# Tuning a minibinder against a DUF1508 protein

The DUF1508 domain-containing protein of Pseudarthrobacter enclensis poses a mixed chemical problem. It has strands whose backbones can form hydrogen bonds, nonpolar side chains that favor shelter from water, and a tail rich in proline and arginine. An 83-residue minibinder has to reconcile these chemistries on one small surface.

Target sequence: MAGHFELVPEPNKEFRVELVDGRGNVIATSIPFEDSTAAVAAISAFRSMAAVAPIRDNTGAAPGPRTRKPRQ

Starting binder: SIEITASRRFIMEDGEGTLIVDAVVERVDGEPPEVVLDIDGENFGMTVRFPLSDFDVSDSEALLKALEKLNNRAKEIEEEANQ

All structures and binding outcomes here are computed rather than measured. Each trial mutates the template, meaning the best design so far. Residues belong to the binder unless labelled as the target's.

## Trial 1: p.Glu26Gly and p.Arg49Leu

Predicted affinity following p.Glu26Gly and p.Arg49Leu decreases relative to the starting template. Both remove charges from strands, and glycine generally weakens a strand. Neither design can be placed reliably on the target, however, so contacts cannot explain the loss. The pair is dropped.

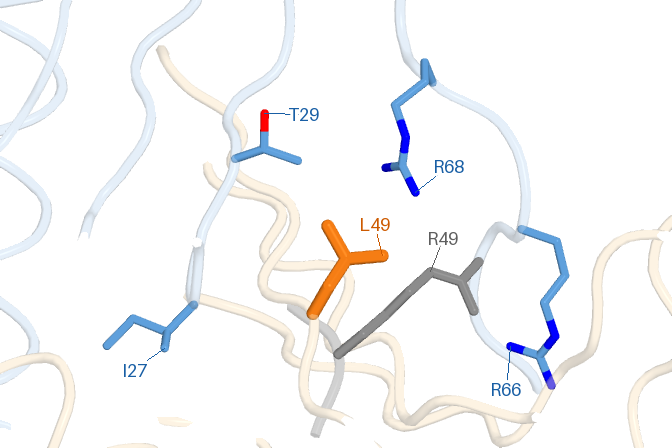
p.Arg49Leu with target Ile27, Thr29, Arg66 and Arg68, showing the old side chain in gray, the new in orange and target residues in blue. Each close-up shows one of several predicted models, with close polar atoms joined by dashes; the description keeps to bonds found in a majority of the models.

## Trial 2: p.Phe10Leu and p.Gly45Asn

Modelled binding with p.Phe10Leu and p.Gly45Asn worsens, so the template stays. Strand 2 loses an aromatic ring and strand 5 gains a polar side chain, but where either meets the target is uncertain.

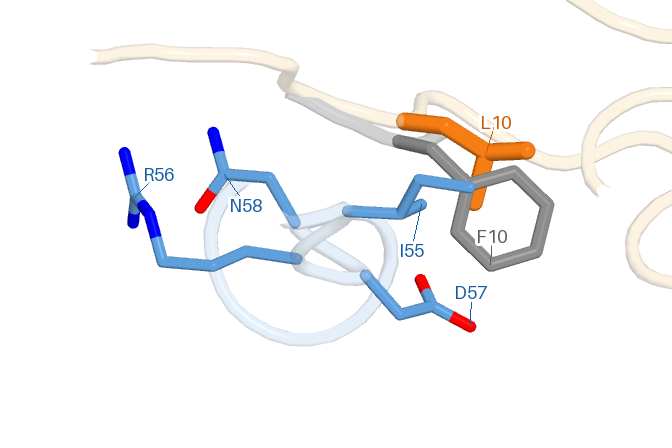
p.Phe10Leu with target Ile55, Arg56, Asp57 and Asn58.

## Trial 3: p.Phe10Asp and p.Ile11Met

Bearing p.Phe10Asp and p.Ile11Met, the binder is predicted to bind less strongly. Aspartate and methionine favor strands less than the residues they replace, which might unsettle strand 2, though no dependable pose supports this. Neither is kept.

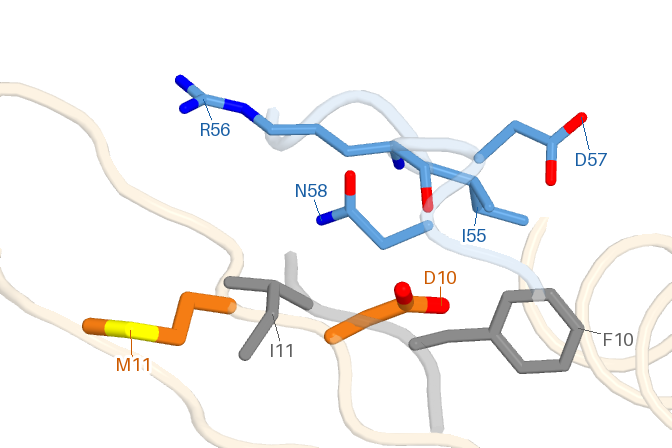
p.Phe10Asp and p.Ile11Met with target Ile55, Arg56, Asp57 and Asn58.

## Trial 4: p.Arg9Val and p.Glu13Leu

For p.Arg9Val and p.Glu13Leu, the computed consequence is weaker binding. Making these charged strand 2 positions nonpolar leaves the binding mode unresolved, and the template stands.

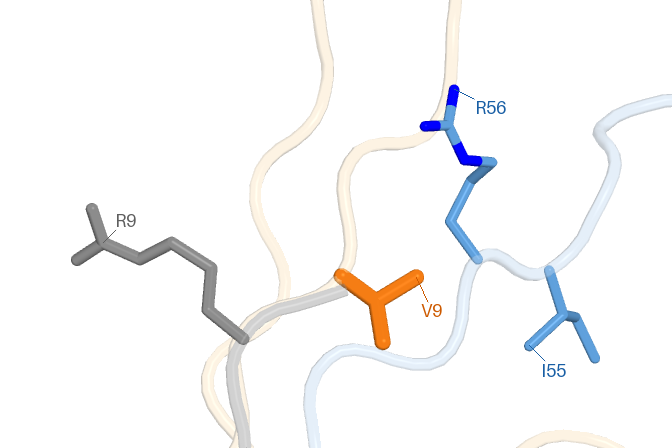
p.Arg9Val with target Ile55 and Arg56, the old binder laid onto the new pose.

## Trial 5: p.Met46Glu and p.Leu67Tyr

The binder bearing p.Met46Glu and p.Leu67Tyr is expected to engage the target less tightly than the template does. Strand 5 gains a charge and the helix a bulky ring. Without a trustworthy pose the cause stays open, and both are discarded.

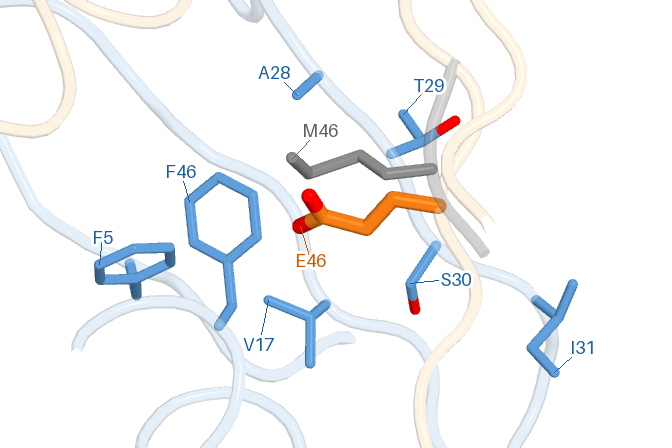
p.Met46Glu with target Phe5, Ala28, Ser30 and Phe46.

## Trial 6: p.Met46Leu and p.Asn71Gln

Predicted affinity following p.Met46Leu and p.Asn71Gln is roughly maintained. Position 46 in strand 5 stays nonpolar, while the amide at helix position 71 reaches one carbon farther. Placement remains uncertain and the template is unchanged.

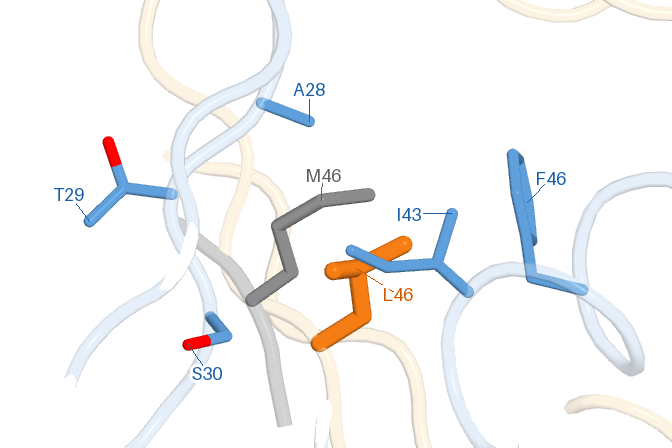
p.Met46Leu with target Ala28, Thr29, Ser30 and Phe46.

## Trial 7: p.Arg9Asn and p.Asn71Gln

Modelled binding with p.Arg9Asn and p.Asn71Gln improves, and a credible pose emerges. In strand 2, Asn9 pairs its backbone with target Asn58 and Thr59 and makes a further hydrogen bond to that asparagine. On the helix, Gln71 hydrogen-bonds to the backbone of target Ala50 and Ala53 and rests against target Ala51 and Ile55.

Removing an arginine may ease the approach to an arginine-rich target, but neither mutation is tested alone. Both enter the template.

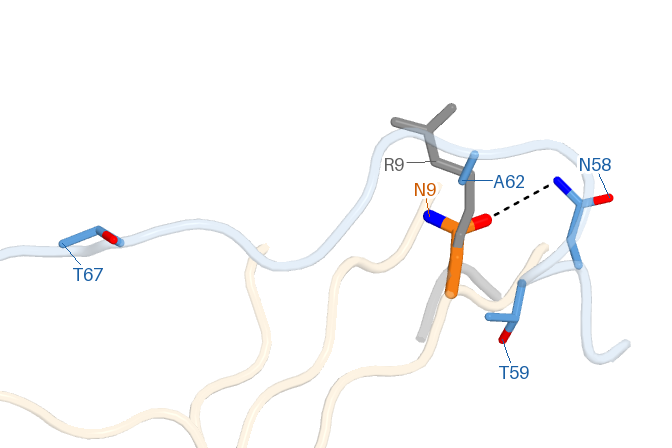
p.Arg9Asn with target Asn58, Thr59, Ala62 and Thr67.

## Trial 8: p.Ala74Met

Bearing p.Ala74Met, the binder is predicted to bind far more strongly. On the helix, Ala74 touches only target Ala50, whereas Met74 also reaches target Phe5, Leu19, Arg47 and Ala51. The long, flexible side chain probably fills a largely nonpolar hollow that alanine leaves empty.

Nearby, Arg73 and Glu76 gain contact with target Ala2, while Leu70 loses target Phe46. As the only mutation, Met74 earns the credit and is carried forward.

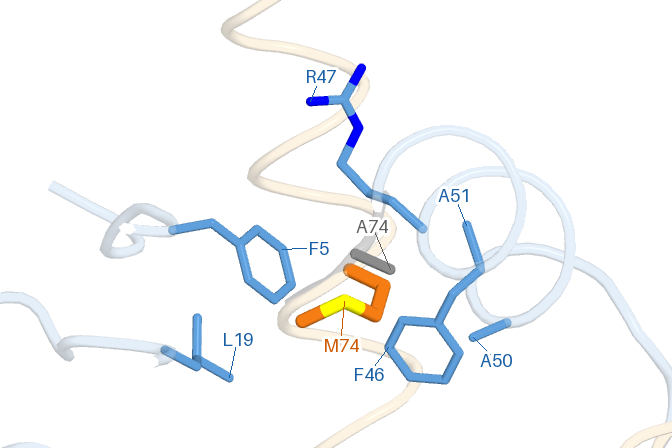
p.Ala74Met with target Phe5, Leu19, Phe46, Arg47, Ala50 and Ala51.

## Trial 9: p.Phe10Ala and p.Ile39Asn

For p.Phe10Ala and p.Ile39Asn, the computed consequence is much weaker binding. In the template, Phe10 in strand 2 lies against target Ile55 and Asp57, and Ile39 in strand 4 against target Phe46. The variant no longer docks convincingly. Shrinking one side chain and making the other polar plausibly strips hydrophobic support from the interface or the binder's own fold. Both are rejected.

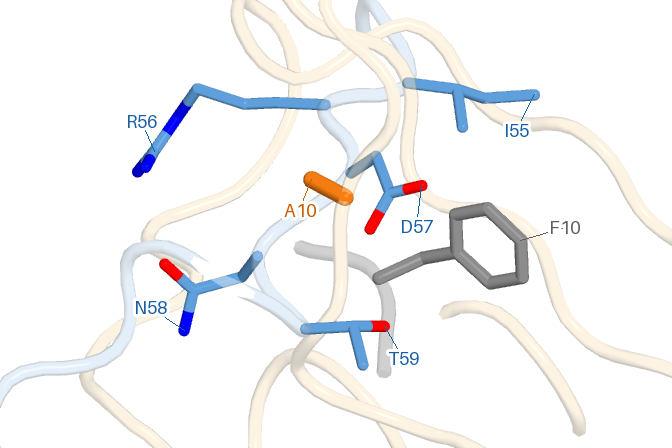
p.Phe10Ala with target Ile55 through Thr59, the variant laid onto the earlier design's pose.

## Trial 10: p.Asp14Asn and p.Met46Leu

The binder bearing p.Asp14Asn and p.Met46Leu is expected to engage the target more tightly than the template does. Position 14 in strand 2 loses its charge and shifts from target Met49 to target Ala53. Leu46 keeps methionine's contacts with target Ala28 and Ser30, and trades target Phe5 for target Thr29 and Phe46.

Branched leucine may fit better between the target's strand and helix. It brings no evident gain in trial 6, though, so the benefit could depend on context or come from Asn14. Both are kept.

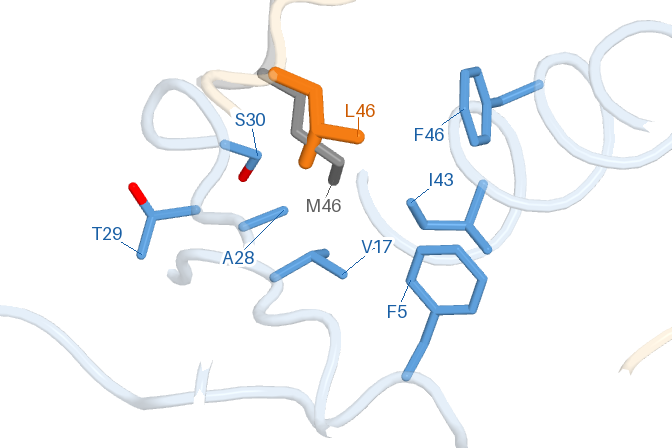
p.Met46Leu with target Phe5, Ala28, Thr29, Ser30 and Phe46.

## Trial 11: p.Asn9Thr and p.Arg49Glu

Predicted affinity following p.Asn9Thr and p.Arg49Glu decreases sharply. Thr9 preserves the backbone pairing but loses asparagine's extra hydrogen bond and packing with target Asn58. Glu49 still pairs with target Ile27 but no longer leans on target Arg71.

Reversing this charge removes a close approach of like charges, yet no salt bridge forms. The lost contacts may outweigh any relief, and the template stays.

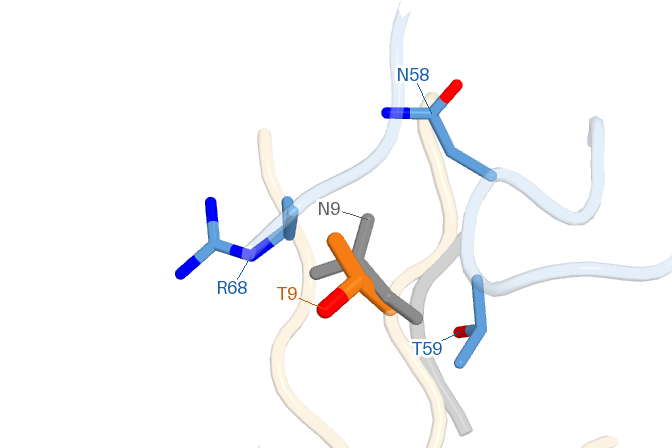
p.Asn9Thr with target Asn58, Thr59 and Arg68.

## Trial 12: p.Val24Phe and p.Leu70Phe

Modelled binding with p.Val24Phe and p.Leu70Phe improves. In strand 3, Phe24 meets target Arg68 as valine does, but offers a ring, which generally suits arginine's flat cation. On the helix, Leu70 only grazes target Leu19, whereas Phe70 settles against target Phe46.

Target Arg68 gains Ile4 and Ser7 as partners while losing its salt bridge to Asp38, and Glu13 gains backbone pairing with target Pro54. Either ring, or this rearrangement, could explain the gain. Both mutations join the template.

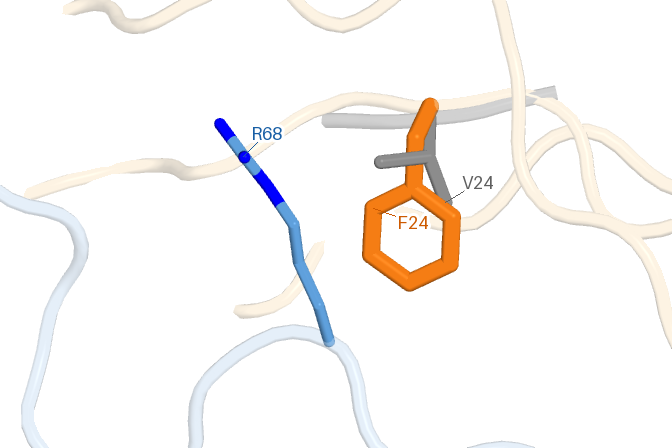
p.Val24Phe with target Arg68.

## Trial 13: p.Lys75Arg and p.Glu78His

Bearing p.Lys75Arg and p.Glu78His, the binder is predicted to bind far less strongly. On the helix, Arg75 replaces lysine's packing against target Ala51 with a hydrogen bond to its backbone. His78 touches target Ser48 but forfeits glutamate's salt bridge to target Arg47. That lost charge pair is a likely cause, although distant contacts with the target's tail also disappear. Neither is retained.

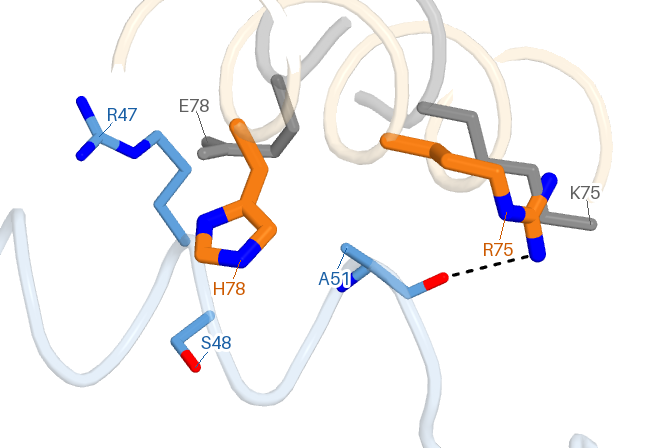
p.Lys75Arg and p.Glu78His with target Arg47, Ser48 and Ala51.

## Trial 14: p.Arg8Lys and p.Asp22Asn

For p.Arg8Lys and p.Asp22Asn, the computed consequence is weaker binding. Lys8 in strand 2 keeps the salt bridge to target Asp57 but lacks arginine's hydrogen bond to target Thr59. Neutral Asn22 in strand 3 gives up the salt bridge to target Arg68 and now only brushes target Pro63. Even conservative swaps can apparently remove useful chemistry, and the template stands.

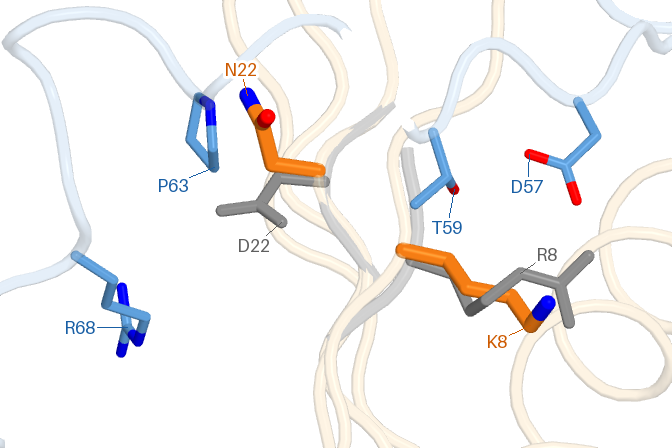
p.Arg8Lys and p.Asp22Asn with target Asp57, Thr59, Pro63 and Arg68.

## Trial 15: p.Glu13Leu and p.Ile20Leu

The binder bearing p.Glu13Leu and p.Ile20Leu is expected to engage the target much less tightly than the template does. Leu13 retains backbone pairing with target Pro54 but cannot replace glutamate's salt bridge to target Arg56. Position 20 in strand 3 loses just a glancing touch on target Gly64, making the missing charge the likelier cause. Elsewhere, Asn9 loses a hydrogen bond to target Asn58. The pair is dropped.

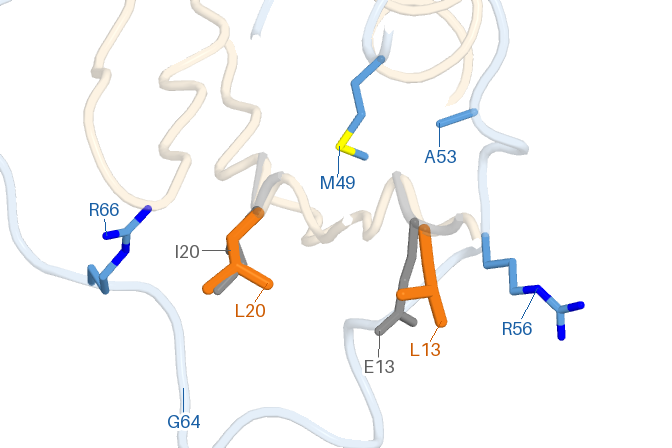
p.Glu13Leu and p.Ile20Leu with target Met49, Ala53, Arg56, Gly64 and Arg66.

## Trial 16: p.Ser7Glu and p.Thr47Asp

Predicted affinity following p.Ser7Glu and p.Thr47Asp decreases greatly. Loop position 7 exchanges a hydrogen bond to target Arg68 for a salt bridge to target Arg66. Asp47 in strand 5 still pairs with target Thr29 but loses threonine's hydrogen bond to target Arg66. Ile2 and Ile4 also release target Pro70 and Arg68, suggesting that the added charges draw the tail out of a better arrangement. Neither is kept.

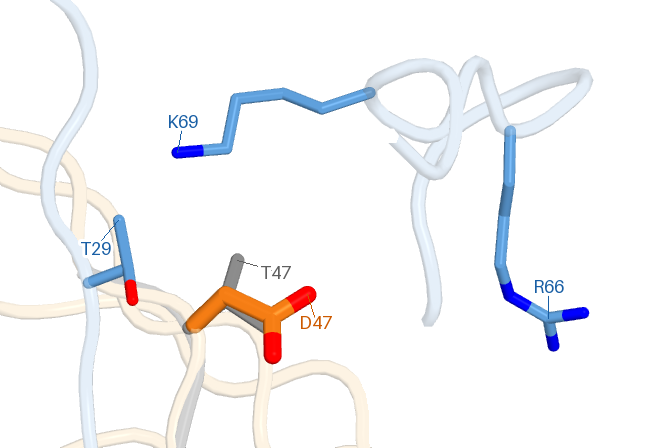
p.Thr47Asp with target Thr29, Arg66 and Lys69.

## What this target wants from a binder

The best design carries p.Arg9Asn, p.Asp14Asn, p.Val24Phe, p.Met46Leu, p.Leu70Phe, p.Asn71Gln and p.Ala74Met. Its interface is modelled with confidence, and its predicted binding far exceeds that of the start.

Final binder: SIEITASRNFIMENGEGTLIVDAFVERVDGEPPEVVLDIDGENFGLTVRFPLSDFDVSDSEALLKALEKFQNRMKEIEEEANQ

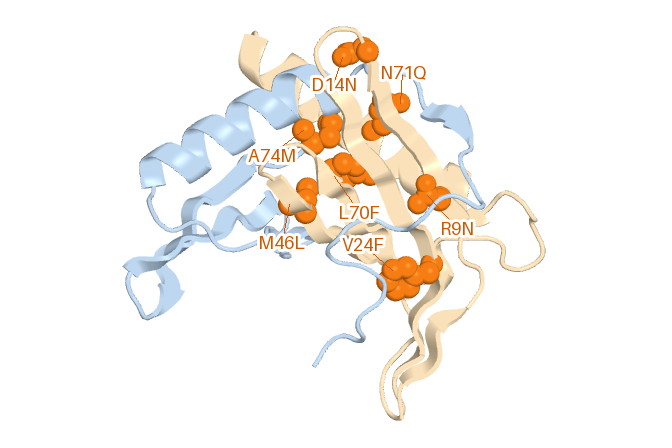
The final complex, with the target pale blue, the binder pale orange and side chains that differ from the start as orange spheres.

The predictions favor a binder that pairs backbones with the target, with strand 2 along target Pro54 to Thr59 and strand 5 along target Ile27 to Ile31. They favor nonpolar bulk around target Phe46, Ala50 and Ile55. The clearest case is Met74, while support for Phe10, Leu46 and Phe70 comes from paired mutations.

With the same caveat, they favor amides at positions 9 and 71, arginine at 8, an aromatic ring at 24, and acids at 13, 22 and 78 facing target Arg56, Arg68 and Arg47, respectively. They disfavor trimming the hydrophobic contacts, breaking those salt bridges, or adding acids at 7, 47 and 49 merely because the target's tail is positively charged.